User: The target is a DUF982 domain-containing protein from an unclassified Mesorhizobium.

Target sequence: MHDPFFEELVVIEAKKPGGYRTLVSVSEAAIFMMDSWPEEHGQLYAAALQACTGHLTTPQQVEAARQAFLAAAEEAGLVVLDAEPVEGDTPPGCYSQAGLRLR

Starting minibinder: HNQLLKILKKYINRRKKQGLPPHFSEEMMNIMIKFLQELVDKGDEEKIEMFLNIIKKIKDKKKIKKFIKKFIKVLKKYINN

The predicted pose of the binder on its target:
Amino acid sequence: MHDPFFEELVVIEAKKPGGYRTLVSVSEAAIFMMDSWPEEHGQLYAAALQACTGHLTTPQQVEAARQAFLAAAEEAGLVVLDAEPVEGDTPPGCYSQAGLRLR
Amino acid sequence: HNQLLKILKKYINRRKKQGLPPHFSEEMMNIMIKFLQELVDKGDEEKIEMFLNIIKKIKDKKKIKKFIKKFIKVLKKYINN
Repeated sequence: MHDPFFEELVVIEAKKPGGYRTLVSVSEAAIFMMDSWPEEHGQLYAAALQACTGHLTTPQQVEAARQAFLAAAEEAGLVVLDAEPVEGDTPPGCYSQAGLRLR
Repeated sequence: HNQLLKILKKYINRRKKQGLPPHFSEEMMNIMIKFLQELVDKGDEEKIEMFLNIIKKIKDKKKIKKFIKKFIKVLKKYINN
């Protein structure tokens, strides 16, 4: 009933040099796009923003939104790090140390 | 569920805690107009009222005046139907 969580979290370059943000949900991705995106917006940015703000009721729609966000990030030249899938015993909102694995 | 409403509430609250007014790109404003139109088409009075309360918080930005007028036009359609 609330904020859809990604099956795989996203770790993306923040505007601060050397900084990264961990995004665990569709709403966090949308907020990141509103607050932290470069001023030049491409077509993939518009598509990702629409996908993340749309009516999401299935895991497939949530994964599609995550993929659209990743495509927009690549379009914008933002670095995205591979992260391990969130396993079932760690709540997404409580991920205090990003266990980033380079793959 | 109305994912846009949840996102807007979180974003506005985050900006308020930072002492900053909300900023919405033209892309986001167009999405908000489309969303309001969908709510009006469905006749979802509860969600329309929630969305109007969210919009009130963005009216204090002079540069979005044009988009506020578009919101009002959509609302007049709802009232007249």

Model: Every structure and binding outcome here is computed rather than measured.

User: What happens if the binder gets asparagine 2 to serine, tyrosine 11 to methionine and arginine 14 to lysine?

Model: Predicted affinity decreases sharply, and the mutant has no reliable placement. In the starting binder's first helix, Tyr11 lies against the target's Ile31, Met34 and Asp35, while Arg14 forms a salt bridge with Asp35. Asn2 only grazes the target's His55. Losing the broad aromatic ring may matter, but the three mutations cannot be separated.

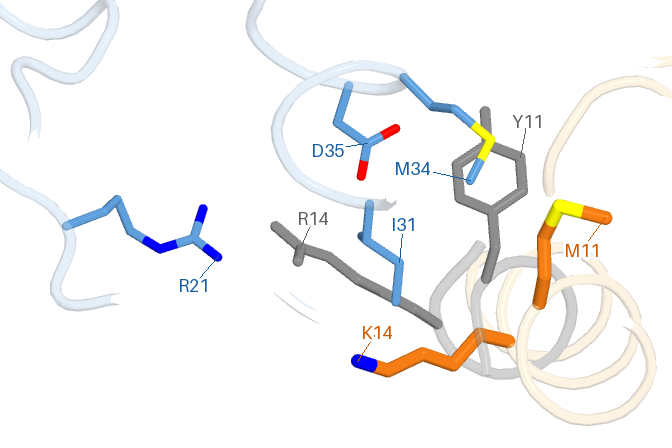
Arginine 14 to lysine and tyrosine 11 to methionine, overlaid on the earlier pose, with old side chains gray, new ones orange and target Arg21, Ile31, Met34 and Asp35 blue. Dashes in these pictures mark polar contacts in a single prediction; some don't hold up in repeat predictions, and the text doesn't count them.

User: And histidine 1 to tyrosine?

Model: This is predicted to weaken binding greatly. His1, in the binder's opening loop, makes a backbone hydrogen bond to the target's His55. With tyrosine, the model finds no convincing pose.

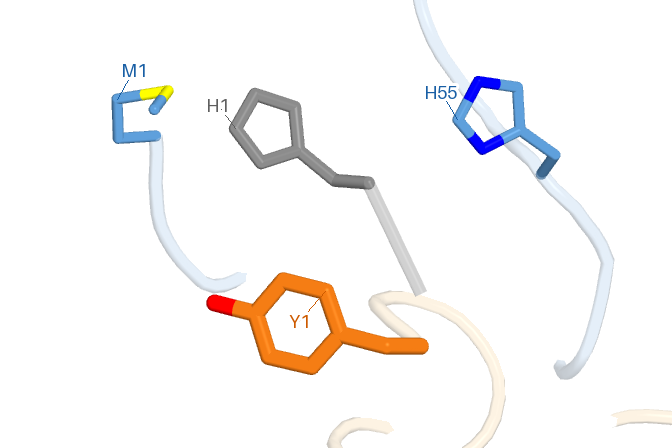
Histidine 1 to tyrosine, overlaid on the earlier pose near target Met1 and His55.

User: What about histidine 1 to leucine?

Model: Predicted affinity again falls steeply, leaving the pose uncertain. Both replacements are more hydrophobic than histidine, so this end may prefer a polar residue, though a backbone bond alone does not explain the sensitivity.

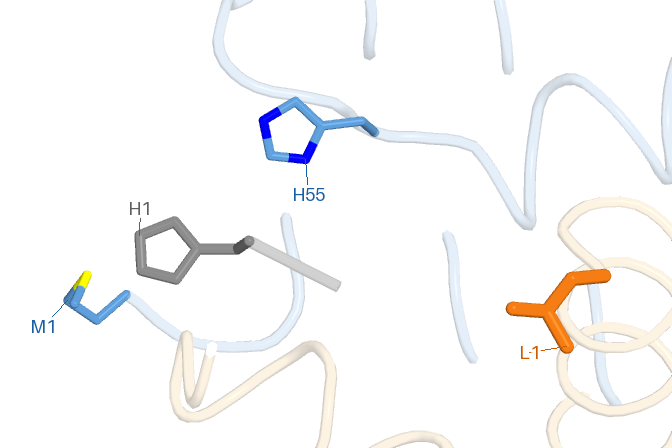
Histidine 1 to leucine, overlaid on the earlier pose beside target Met1 and His55.

User: Leucine 4 to phenylalanine, arginine 14 to methionine and lysine 34 to threonine?

Model: Together they are predicted to weaken binding severely, with no dependable pose. Leu4 in the first helix rests on the target's Thr53, and Lys34 in the second merely brushes its Gln50. Methionine removes Arg14's possible repulsion with the target's Arg21, but cannot form the salt bridge to Asp35. Any of the three could be responsible.

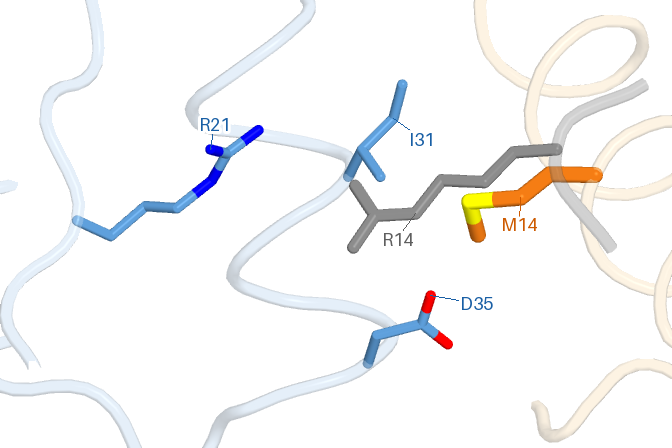
Arginine 14 to methionine, with target Arg21, Ile31 and Asp35.

User: How about tyrosine 11 to methionine, arginine 14 to tyrosine and glutamate 27 to asparagine?

Model: Predicted affinity decreases greatly, and the placement is unresolved. Glu27, in the binder's second helix, hydrogen-bonds to the target's His41 and lies against Tyr45. Shorter, neutral asparagine may not reach as well. The mutant also gives up the ring at 11 and the charge at 14, so both helices are affected.

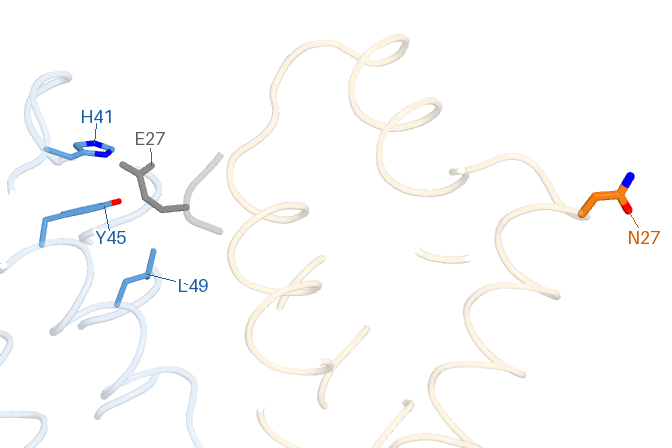
Glutamate 27 to asparagine, overlaid on the earlier pose with target His41, Tyr45 and Leu49.

User: Asparagine 2 to glycine, glutamate 27 to phenylalanine and methionine 28 to phenylalanine?

Model: The combination is predicted to weaken binding, and its pose is doubtful. The binder's Met28 had nestled against the target's Met34, Leu49 and Thr53, where a rigid ring may fit less easily than a flexible chain. Phe27 cannot keep the hydrogen bond to the target's His41, and glycine may loosen the opening loop.

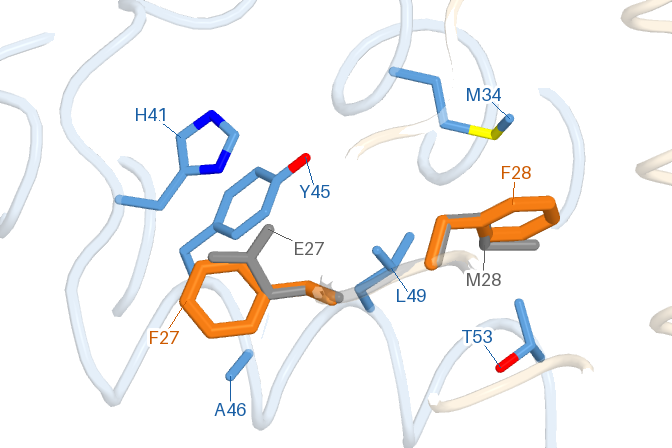
Glutamate 27 and methionine 28 to phenylalanine, among target Met34, His41, Tyr45, Ala46, Leu49 and Thr53.

User: What does lysine 10 to leucine do?

Model: Predicted affinity increases, and this mutant becomes the running best. In the first helix, Lys10 had a salt bridge to the target's Asp3, a hydrogen bond to Ser27 and contact with Ile31. Leucine keeps only the last, a natural hydrophobic pairing.

Meanwhile, the binder's Gln3 gains packing on the target's Thr53 and Leu56 and a backbone hydrogen bond with Gly54. The binder's Arg14 leaves target Ile31, and its Met28 leaves Thr53. The benefit may come from this reseating more than from leucine's own contact.

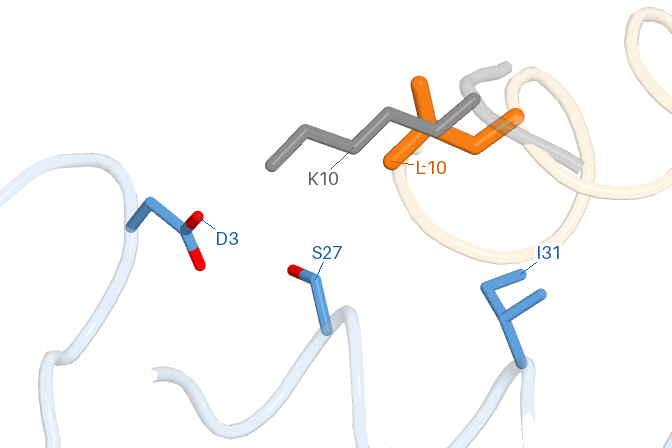
Lysine 10 to leucine, with target Asp3, Ser27 and Ile31.

User: With Leu10 kept, what about glutamine 3 to arginine, serine 25 to alanine and methionine 28 to lysine?

Model: A large decrease in affinity is predicted, with no trustworthy pose. The mutant puts positive charges at two largely nonpolar spots: Gln3 lay against the target's Pro4, Thr53 and Leu56, and Met28 against its Met34. Burying charge there is plausibly costly. Ser25, in a binder loop, only skimmed the target's His41, Tyr45 and Leu49.

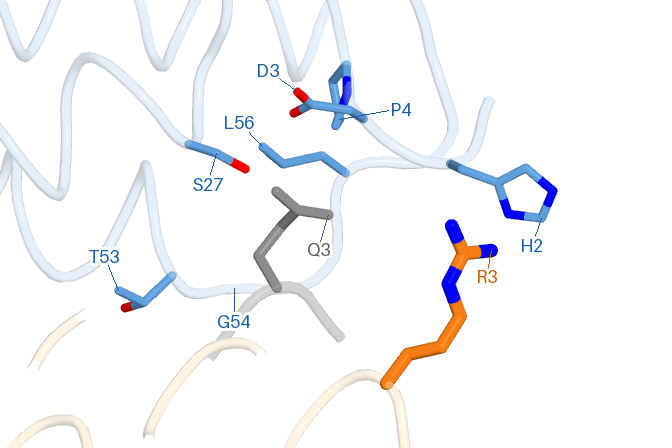
Glutamine 3 to arginine, overlaid on the earlier pose near target Pro4, Thr53, Gly54 and Leu56.

User: And the binder's isoleucine 31 to serine?

Model: That is predicted to weaken binding. This second-helix isoleucine packs against the target's Leu49 and Gln50, whereas small, polar serine hardly reaches Gln50 and Thr53. The binder's Met28 regains contact with Thr53, apparently too little to replace the lost hydrophobic surface.

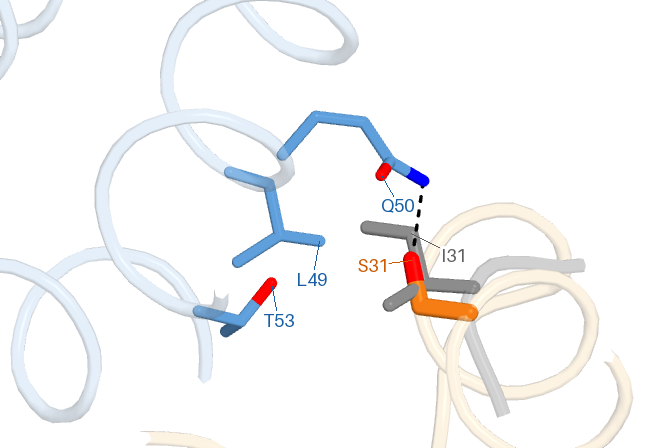
Isoleucine 31 to serine, with target Leu49, Gln50 and Thr53.

User: Leucine 4 to phenylalanine, isoleucine 7 to serine and methionine 28 to glutamine?

Model: Predicted affinity drops heavily, and no pose is well supported. Ile7, in the first helix, had covered the target's Ser27, Ala30 and Thr53, while Leu4 both packed on Thr53 and hydrogen-bonded to it through the backbone. Making binder positions 7 and 28 polar probably erodes the hydrophobic center, though the ring at 4 could also interfere.

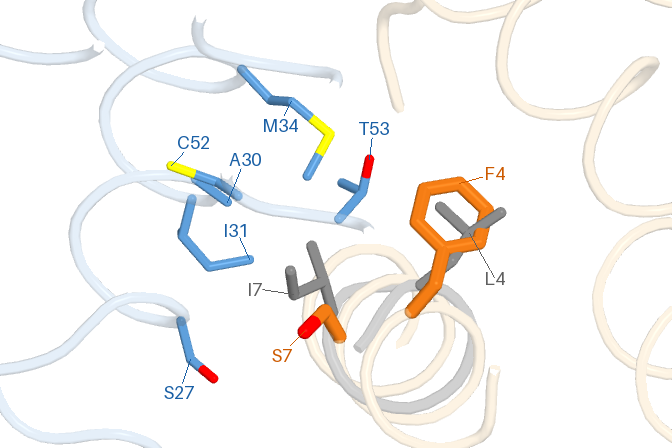
Isoleucine 7 to serine and leucine 4 to phenylalanine, overlaid on the earlier pose near target Ser27, Ala30 and Thr53.

User: What about asparagine 2 to phenylalanine by itself?

Model: It is predicted to weaken binding markedly. Asn2 rests on the target's His55 in the running best, but phenylalanine finds no stable contact. The binder's Gln3 also loses its backbone bond to target Gly54 and its packing on Leu56, and Leu4 loses its backbone bond to Thr53. A large ring with no polar group seems to unseat the whole segment.

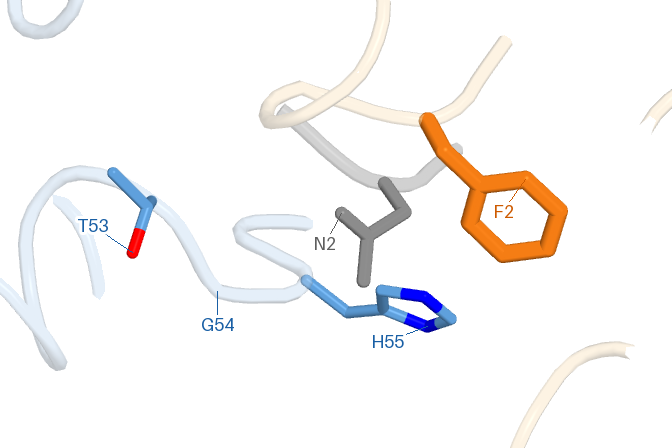
Asparagine 2 to phenylalanine, with target Thr53, Gly54 and His55.

User: Leucine 4 to arginine, lysine 6 to leucine and serine 25 to aspartate?

Model: Predicted affinity decreases steeply, without a credible pose. Lys6, in the first helix, had a salt bridge to the target's Asp3 and a hydrogen bond to the backbone of the target's His2; a leucine side chain can make neither. Arg4 puts charge where leucine met Thr53, and Asp25 adds another at the interface's edge. Their separate effects are unknown.

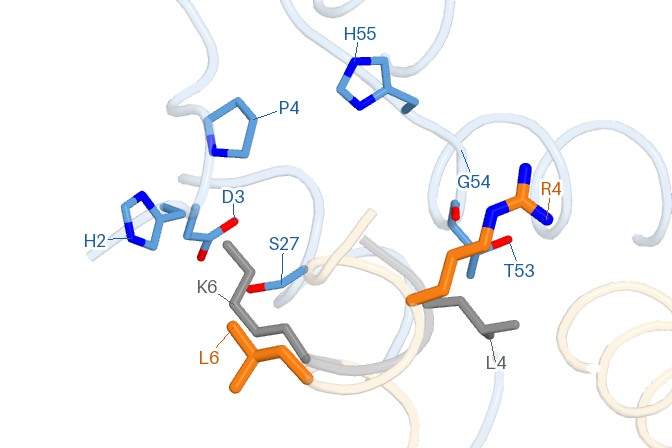
Leucine 4 to arginine and lysine 6 to leucine, with target residues including His2, Asp3 and Thr53.

User: How does leucine 10 to phenylalanine fare?

Model: The mutation is predicted to weaken binding. Phenylalanine still touches the target's Ile31, and the binder's Gln3 gains a hydrogen bond to target Asp3, but Leu4's backbone bond to Thr53 disappears. The bulkier ring may shift the first helix.

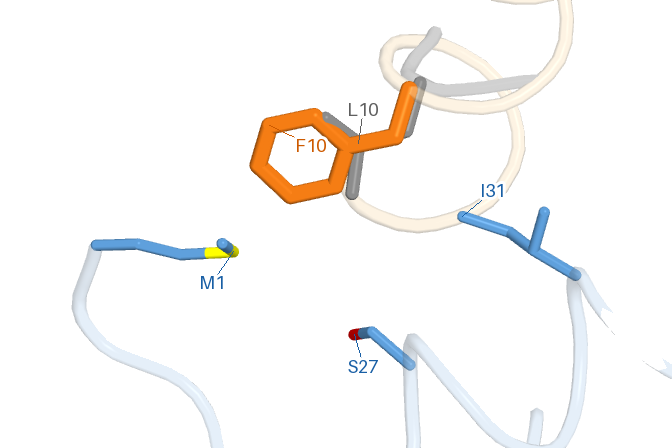
Leucine 10 to phenylalanine, with target Met1, Ser27 and Ile31.

User: Histidine 1 to glutamine, asparagine 2 to histidine and glutamine 3 to methionine?

Model: These are predicted to strengthen binding greatly, and all three join Leu10 in the running best. Where His1 had only grazed the target's loop, Gln1 packs on its Met1 and makes a backbone hydrogen bond with Leu56. The binder's His2 keeps the contact with His55, adds Gly54 and hydrogen-bonds to the backbone of Thr53. Met3 retains glutamine's contacts with a more hydrophobic chain and adds a backbone bond to Thr53.

The binder's Lys6 loses its salt bridge to target Asp3. Closer pairing with the loop probably outweighs that, although no single mutation can take the credit.

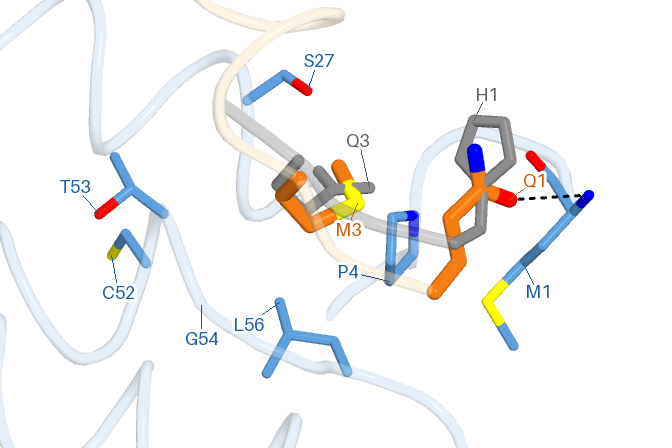
Glutamine 3 to methionine and histidine 1 to glutamine, with target Met1, Pro4, Thr53, Gly54 and Leu56.

User: On that design, what about isoleucine 7 to valine?

Model: Predicted affinity decreases. Valine touches the same target residues, Ser27, Ala30 and Thr53, and the binder's Met28 picks up Leu49. With one carbon fewer, valine may fill the space less snugly, and it is also less favorable in a helix.

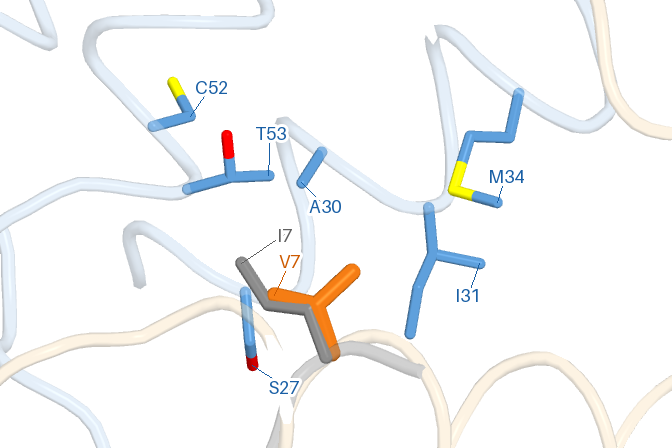
Isoleucine 7 to valine, with target residues including Ser27, Ala30 and Thr53.

User: Lysine 77 to glutamate?

Model: The charge reversal is predicted to weaken binding. Neither residue, in the binder's fourth helix, keeps contact with the target. The binder's Met3 loses its backbone bond to Thr53, while Met28 gains Leu49. Added negative charge might disfavor this acidic target, but the contacts show no direct cause.

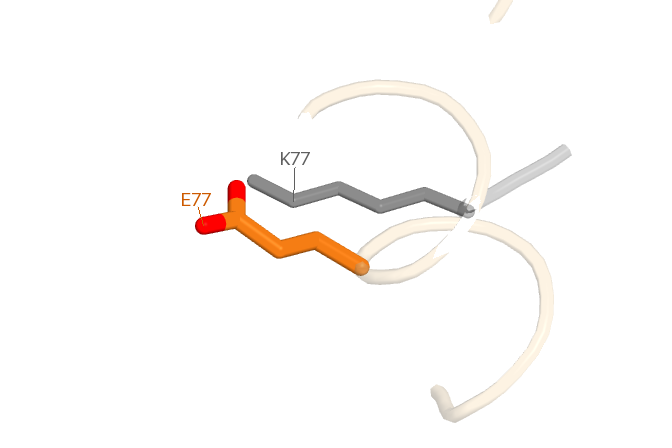
Lysine 77 to glutamate, with no target residue close enough to draw.

User: And leucine 10 to lysine?

Model: Predicted affinity is essentially unchanged, so the running best keeps Leu10. Lysine recovers the salt bridge to the target's Asp3 and the hydrogen bond to Ser27 while still touching Ile31. Leucine's earlier advantage thus seems to depend on context, perhaps fading once the binder's first three residues hold the target's loop.

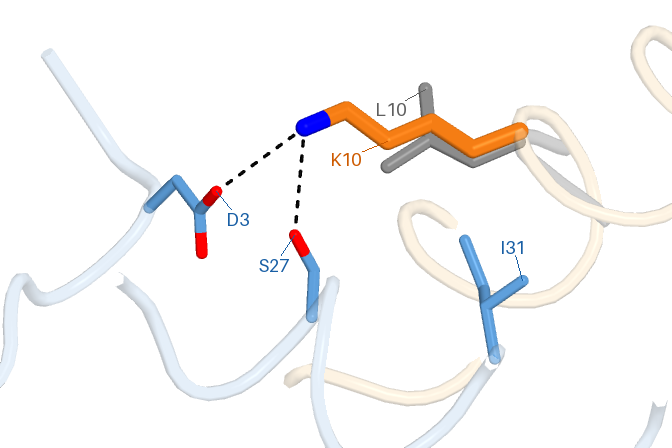
Leucine 10 to lysine, with target Asp3, Ser27 and Ile31.

User: What about lysine 69 to arginine?

Model: Predicted affinity decreases. This fourth-helix position has no lasting target contact with either residue. The binder's Lys6 stops touching target Asp3 and its Met28 gains Leu49, but these distant shifts do not clearly explain the result.

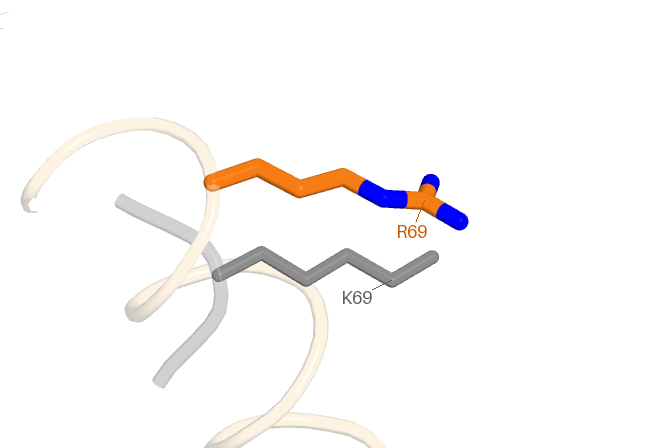
Lysine 69 to arginine, with no target residue near enough to show.

User: And the binder's histidine 2 to serine?

Model: This is predicted to weaken binding. Serine keeps the hydrogen bond to the backbone of the target's Thr53 and the contact with His55, but loses Gly54. Histidine probably suits this spot by combining a ring's surface with the polar groups that phenylalanine lacks.

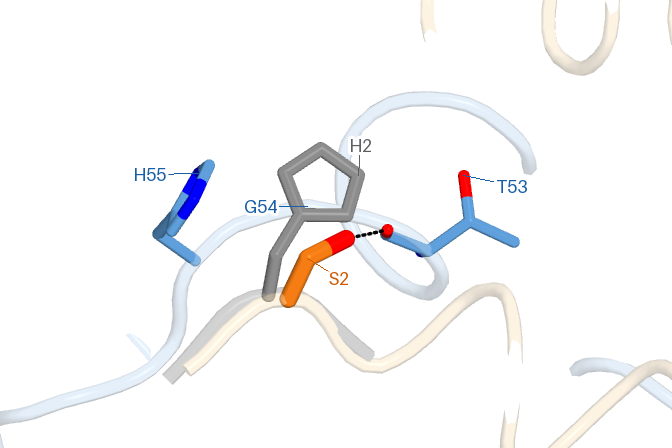
Histidine 2 to serine, with target Thr53, Gly54 and His55.

User: Which design is best overall?

Model: The one carrying Gln1, His2, Met3 and Leu10. It is predicted to bind far more strongly than the start, with a confidently modelled interface.

Its sequence: QHMLLKILKLYINRRKKQGLPPHFSEEMMNIMIKFLQELVDKGDEEKIEMFLNIIKKIKDKKKIKKFIKKFIKVLKKYINN

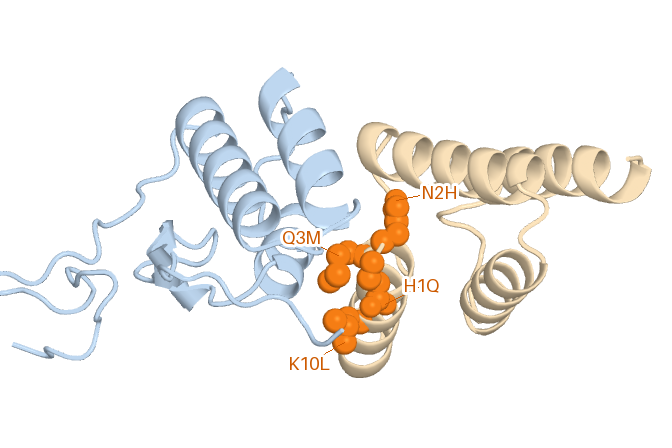
The final complex, with the target pale blue, the binder pale orange and side chains that differ from the start as orange spheres.

User: What does this target want from a binder?

Model: The predictions favor an opening segment that hydrogen-bonds along the target's backbone from Thr53 to Leu56, with polar Gln1 and His2 followed by hydrophobic Met3 and Leu4. They also favor full-sized isoleucines at binder positions 7 and 31, covering the target's Ala30 and Leu49 respectively. Position 10 takes leucine or lysine once that segment is in place.

In the modelled interface, the binder's Tyr11, Phe24 and Met28 surround target Met34, Arg14 and Arg15 pair with Asp35, and Glu27 hydrogen-bonds to His41. These look worth keeping, though none was changed alone.

The predictions argue against tyrosine or leucine at binder position 1, phenylalanine at 2 or 10, and smaller side chains at 2, 7 or 31. Less certainly, they disfavor charge at 3, 4 and 28.